Student: The target is a lysozyme inhibitor LprI family protein from Pantoea.

Target sequence: MYGSQKKLGEQYAGIVVDTQRNWLKFRDGQCHLEAFAAKEGSNPYDFTTNLCIYRMDTERTAVLKLLPY

Starting minibinder: NPKLDALEAQVKREQQEMVDALRNAGIPERYVPVVQGIAEAILVTVELLRPAEKRITEEELDADIAQLKRDLQGAPNFARIALQ

This is the structural model for those sequences.
Amino acid sequence: MYGSQKKLGEQYAGIVVDTQRNWLKFRDGQCHLEAFAAKEGSNPYDFTTNLCIYRMDTERTAVLKLLPY
Amino acid sequence: NPKLDALEAQVKREQQEMVDALRNAGIPERYVPVVQGIAEAILVTVELLRPAEKRITEEELDADIAQLKRDLQGAPNFARIALQ
Repeated sequence: MYGSQKKLGEQYAGIVVDTQRNWLKFRDGQCHLEAFAAKEGSNPYDFTTNLCIYRMDTERTAVLKLLPY
Repeated sequence: NPKLDALEAQVKREQQEMVDALRNAGIPERYVPVVQGIAEAILVTVELLRPAEKRITEEELDADIAQLKRDLQGAPNFARIALQ
């Protein structure tokens, strides 16, 4: 799977990394929105945030596995 | 890259340790995938970074690693909260 990134060249690899970094920022923002009603650092905040991270990470991993890299 | 190798080893080790701890504490099995899913996403990101390391600075790599370690630390907190 990840060997395909070398096959497509270093330009492709750079785009994938940049996209993943941007996606992580998006994920953090989305999970902050979902946990917004709870106090930051509280147990309800952390519980909601981690479930959101799990959901979004699982979906993202499936998408990344489909990339030609 | 030794920094990515170290992170990969840490994630694999800590993933198994966290799963074992959840099972030993009696946490419902439906929560084990939370730890496994977060750990898998980190490992996929590490593999994306390896071929791109010439295109990123050492400071960017350190920042990426720090972010991934923060994600890893969230899984134990979730487990502890779920017990309450």

Tutor: Nothing here is measured; every structure and every effect on binding is a model's prediction.

Student: If P33F, T45S and L48W go into the binder, what happens to binding?

Tutor: Predicted binding decreases. All three sit in helix 2, but neither this variant nor the start docks convincingly, so contacts offer no explanation. The start remains the incumbent, the best design so far, on which each variant is built.

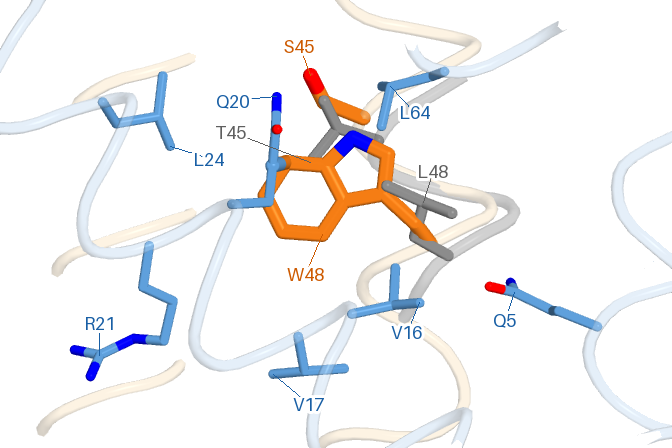
L48W and T45S near target V16, V17, Q20 and L24, with old side chains gray, new ones orange and target residues blue. Dashes in these pictures mark polar contacts in a single prediction; the text goes by what most predictions agree on, which may be fewer bonds.

Student: Are E47F and N77S tolerated without loss of affinity?

Tutor: No, predicted affinity is lost. These replacements, in helices 2 and 3 respectively, leave the binder's placement uncertain.

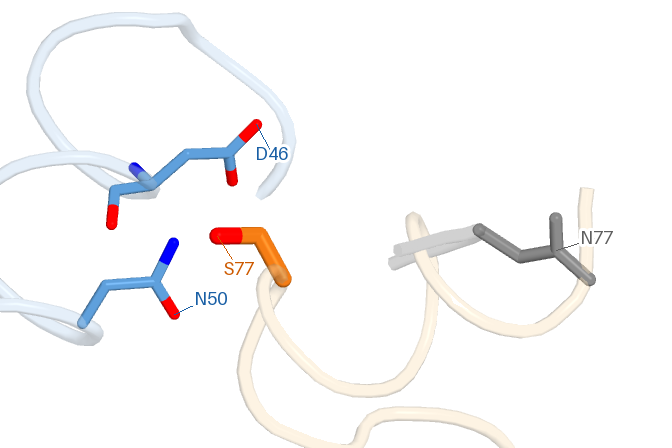
N77S near target D46 and N50, with the old binder laid onto the new pose.

Student: Do E40K, L48M and A52I cost us anything?

Tutor: Yes, modelled binding drops. Reversing a charge and changing two nonpolar side chains in helix 2 yields no reliable interface.

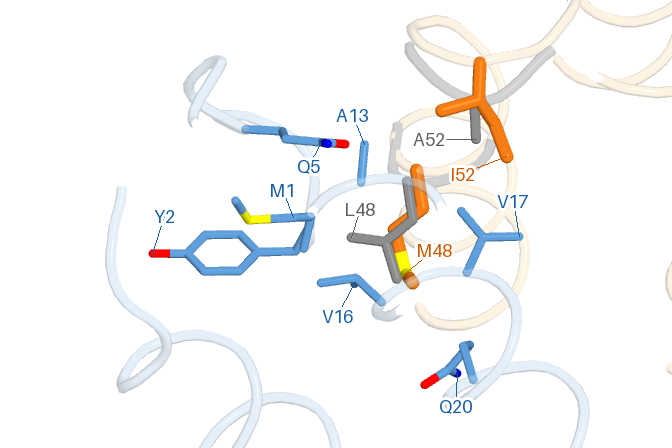
L48M and A52I near target A13, V16, V17 and Q20.

Student: Rate L49R, E60R and I81L: helps, hurts, or neutral?

Tutor: Hurts, by prediction. Helices 2 and 3 each gain an arginine, and position 81 changes shape, but there are no trustworthy contacts to interpret.

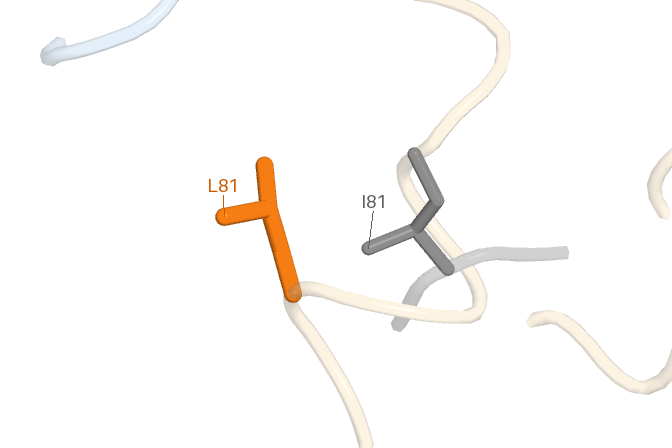
I81L, with the old binder laid onto the new pose and no target residue close enough to draw.

Student: What is the expected outcome of E40Q, V44M and K54L relative to the incumbent?

Tutor: Likely impaired. Helix 2 loses two charges and gains a longer side chain at 44, and the docking stays unresolved.

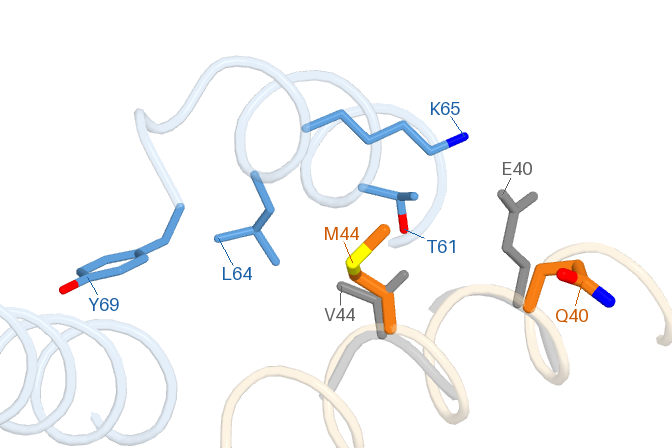
V44M and E40Q near target T61, L64, K65 and Y69.

Student: Is the variant with R55Q and F78L predicted to strengthen or weaken binding?

Tutor: Neither; predicted binding stays about the same. It does show contacts, unlike the start: binder Q55 in helix 2 rests against target E10 and G14, and binder L78 in helix 3 against target F47, N50 and L51. Still, neither replacement is kept.

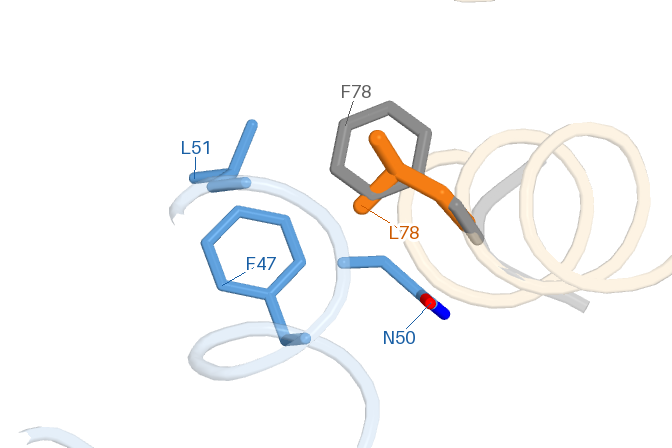
F78L near target F47, N50 and L51.

Student: Suppose I introduce I56E and D64E. What happens?

Tutor: Computed binding decreases. A loop residue becomes acidic and an acid in helix 3 lengthens, with no dependable pose to show why that matters.

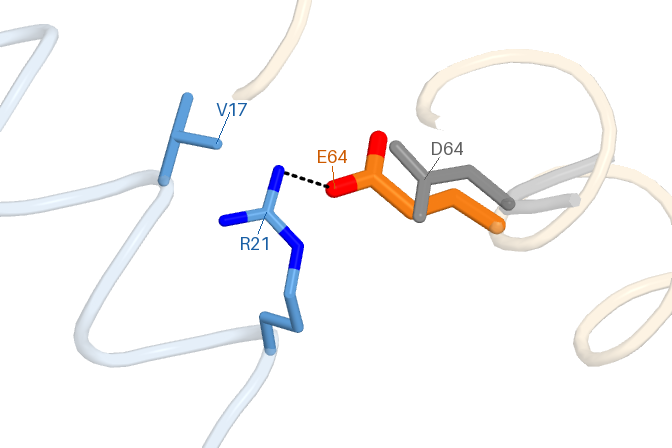
D64E near target V17 and R21.

Student: Can the binder take E40N, V44Q and I81R without losing affinity?

Tutor: No, it is expected to lose some. Hydrophobic side chains in helices 2 and 3 become polar or charged and an acid is neutralized, but the binding geometry remains unclear.

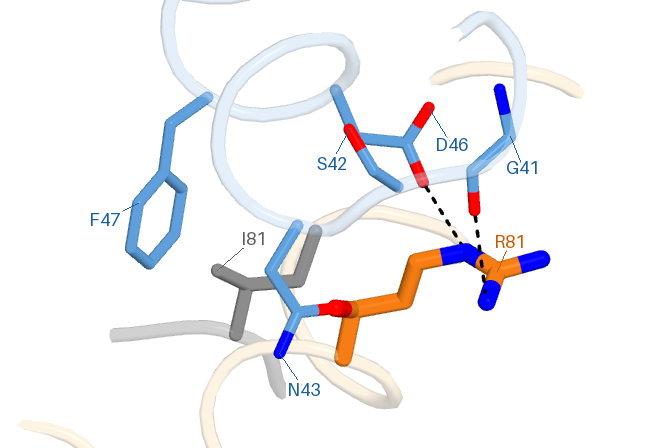
I81R near target N43, D46 and F47.

Student: Is there a cost to I38M and E40Q?

Tutor: Yes, predicted binding falls. Both lie in helix 2, and the binder again finds no well-defined position on the target.

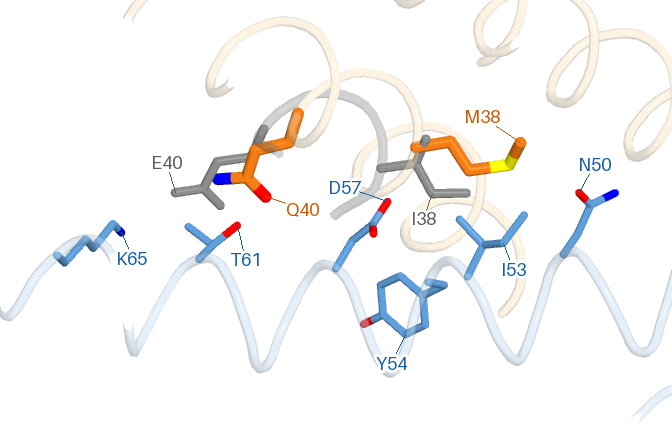
I38M and E40Q near target I53, Y54, D57 and K65.

Student: Do D71E and F78Y help, hurt, or make no difference?

Tutor: They hurt in the model. These are conservative helix 3 replacements, and without a credible complex neither can be singled out.

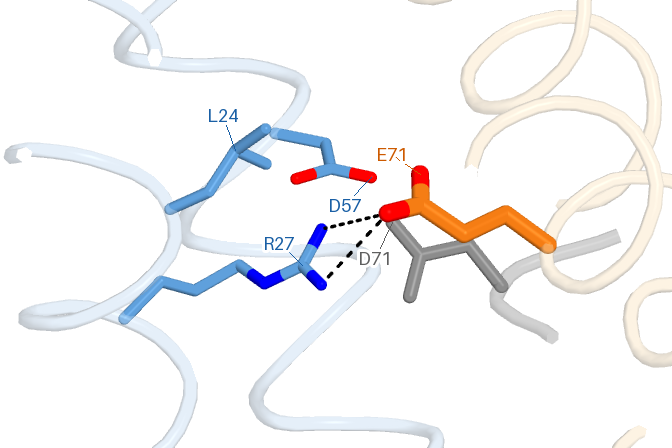
D71E near target L24, R27 and D57.

Student: How should T45H, P51A and A82N compare with the incumbent?

Tutor: Likely improved, and by a large margin. The uncertain docking gives way to a defined interface. In helix 2, binder H45 lies against target Q20 and L24, and binder A51 against target Y69. Binder N82, in helix 3, only grazes target F47.

Proline cannot donate a helical backbone hydrogen bond, so alanine may steady helix 2, while histidine may fill space that threonine cannot reach. No variant isolates either effect. All three replacements are carried forward in the new incumbent.

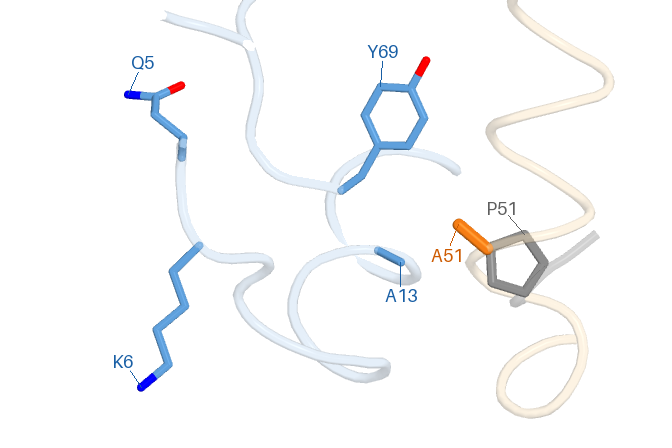
P51A near target Q5, K6, A13 and Y69.

Student: Are D71Y and Q84L predicted to strengthen or weaken binding?

Tutor: Predicted to weaken it. Binder D71 in helix 3 forms a salt bridge with target R27. Tyrosine exchanges that for packing against target L24 and D28 and a hydrogen bond to D28. At the binder's tail, Q84 hydrogen-bonds to target N43, whereas leucine finds no lasting partner. The new contacts apparently do not repay the lost polar pairings.

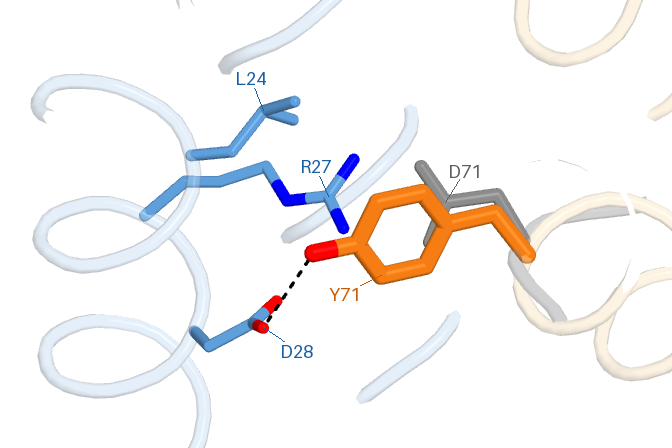
D71Y near target L24, R27 and D28.

Student: What happens to binding with A41N and F78M?

Tutor: Predicted binding stays put. In helix 2, binder N41 keeps alanine's contact with target D57 and adds hydrogen bonds to that residue's backbone and to target T61. Binder M78 meets target F47 and N50, as phenylalanine does. Elsewhere, binder E47 gains target Y69, while binder I38, A52 and I81 each lose some packing. Gains and losses may cancel, and the incumbent stands.

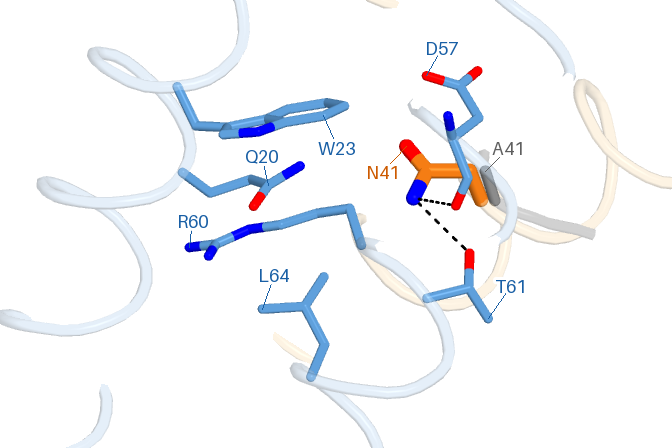
A41N near target D57, R60 and T61.

Student: Are A51E, E60R and R80H tolerated?

Tutor: No, predicted affinity falls sharply, and the binder no longer docks reliably. In the incumbent, binder A51 touches target Y69, binder R80 in helix 3 forms a salt bridge with target D46, and binder E60 just brushes target R21. A charge at a snug packing site, a lost bridge or repulsion between arginines could each contribute.

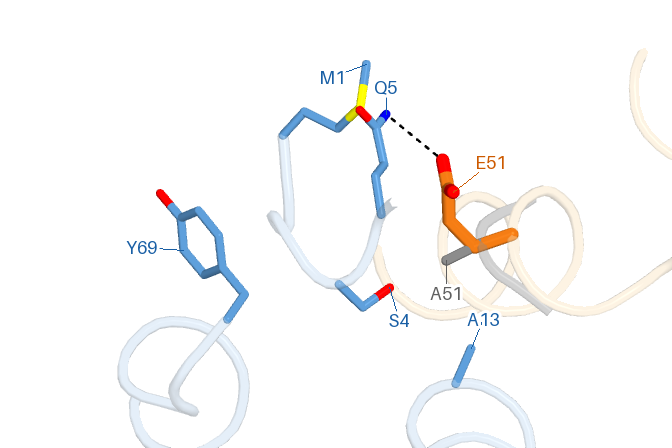
A51E near target Q5, A13 and Y69.

Student: Do K54G and N77K cost any binding?

Tutor: No, the variant gains predicted binding. Binder K54 in helix 2 gives up its packing and salt bridge with target E10, and glycine makes a backbone hydrogen bond to E10 instead. Binder N77 hardly reaches target D46 and N50, whereas lysine lies against D46 and makes a backbone hydrogen bond to N50. Binder F78 also gains a backbone bond to target N50, though binder I81 loses target F47.

The backbone bonds suggest that the helices seat more closely, but the credit cannot be divided. Both replacements join the incumbent.

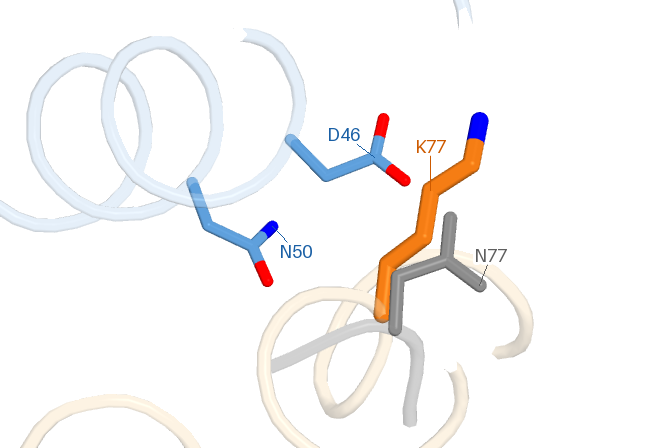
N77K near target D46 and N50.

Student: How would you rate I38H, V44I and L48V?

Tutor: They hurt predicted binding badly. Along helix 2, binder L48 spans target V16, V17, Q20 and Y69, while the shorter valine reaches only the first two. Binder I38 sits on target I53 and Y54; histidine loses I53 and picks up target D57 with a hydrogen bond. Binder I44 keeps valine's partners, target T61 and L64.

Other contacts shift too, with binder A51 losing target Y69. Poorer hydrophobic packing is a plausible cause, though no single replacement can be blamed.

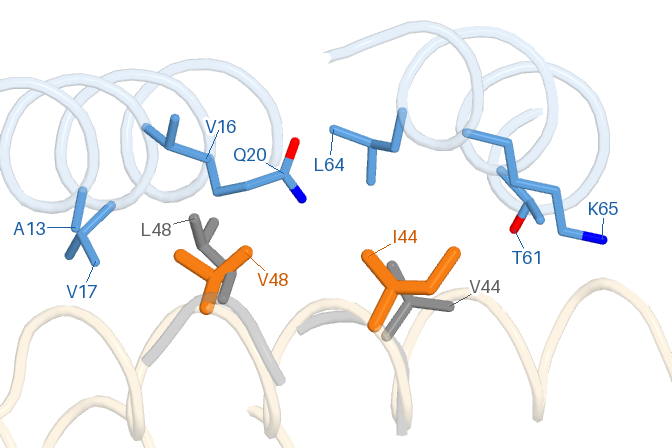
L48V and V44I near target V16, V17, Q20, T61 and L64.

Student: What should I expect from P33K and R55M against the incumbent?

Tutor: Likely comparable binding in the model. Binder position 33 only skims target Y54 with either side chain. Binder M55 retains arginine's packing against target E10, Q11 and G14, suggesting that length matters more there than charge. Binder V34 loses target L51, and neither replacement is kept.

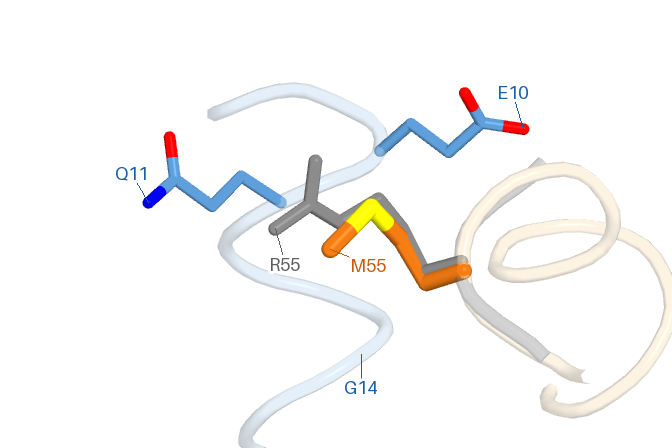
R55M near target E10, Q11 and G14.

Student: Would P33V, A41Y and R55Q strengthen or weaken binding?

Tutor: They are predicted to weaken it. Binder V33 stays marginal. Binder A41 touches only target D57, while tyrosine adds target W23, L24 and R60 and a hydrogen bond to target Q20. Binder Q55 keeps target E10 but trades Q11 and G14 for A13.

Meanwhile binder V34, V44 and L48 each lose packing, and binder D71 approaches the like-charged target D57, although binder K77 gains a salt bridge to target D46. The bulky ring may displace the helix, but it is never tried alone.

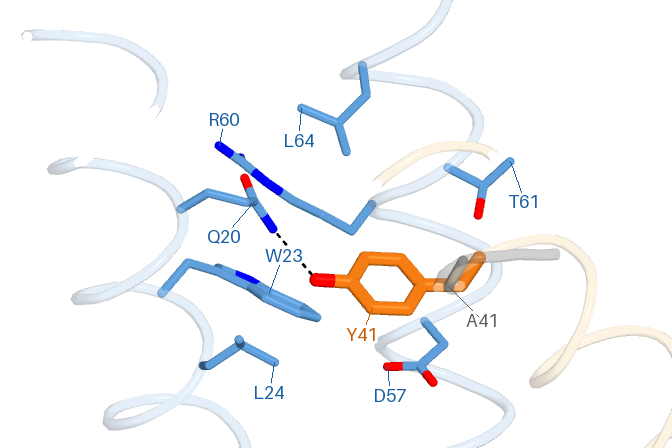
A41Y near target Q20, W23, L24, D57 and R60.

Student: Which design comes out best overall?

Tutor: The one carrying T45H, P51A, K54G, N77K and A82N. It has a confidently modelled interface and is predicted to bind far better than the start.

Final sequence: NPKLDALEAQVKREQQEMVDALRNAGIPERYVPVVQGIAEAILVHVELLRAAEGRITEEELDADIAQLKRDLQGAPKFARINLQ

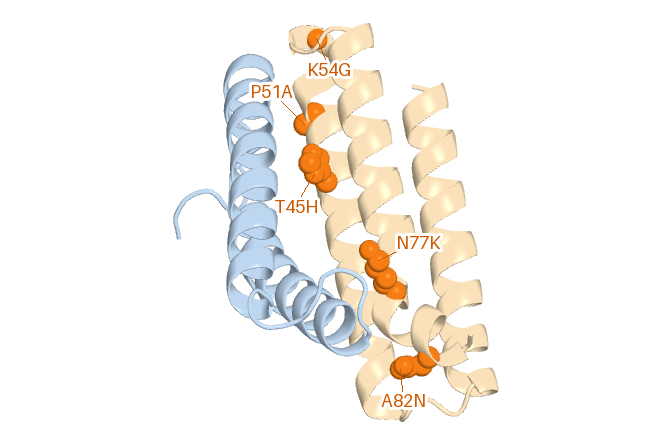
The final complex, with the target pale blue, the binder pale orange and side chains that differ from the start as orange spheres.

Student: What does this target want from a binder?

Tutor: The predictions favor a largely hydrophobic face on helix 2, laid across the target's helices. Binder V34 and I38 cover target L51, I53 and Y54, binder V44 meets target T61 and L64, and binder L48 reaches target V16, V17, Q20 and Y69. Around these they favor histidine at 45 against target Q20, small residues at 41, 51 and 54, and a long side chain at 55. On helix 3, binder K77 and F78 supply packing and backbone bonds around target N50, and methionine also appears acceptable at 78. Binder acids E40, D64 and D71 pair with target K65, R21 and R27, respectively.

The predictions argue against proline or glutamate at binder position 51, an aromatic ring at 41, shortening 48 while making 38 polar, and giving up the salt bridge at 71. Since every variant combines replacements, each of these preferences is an inference.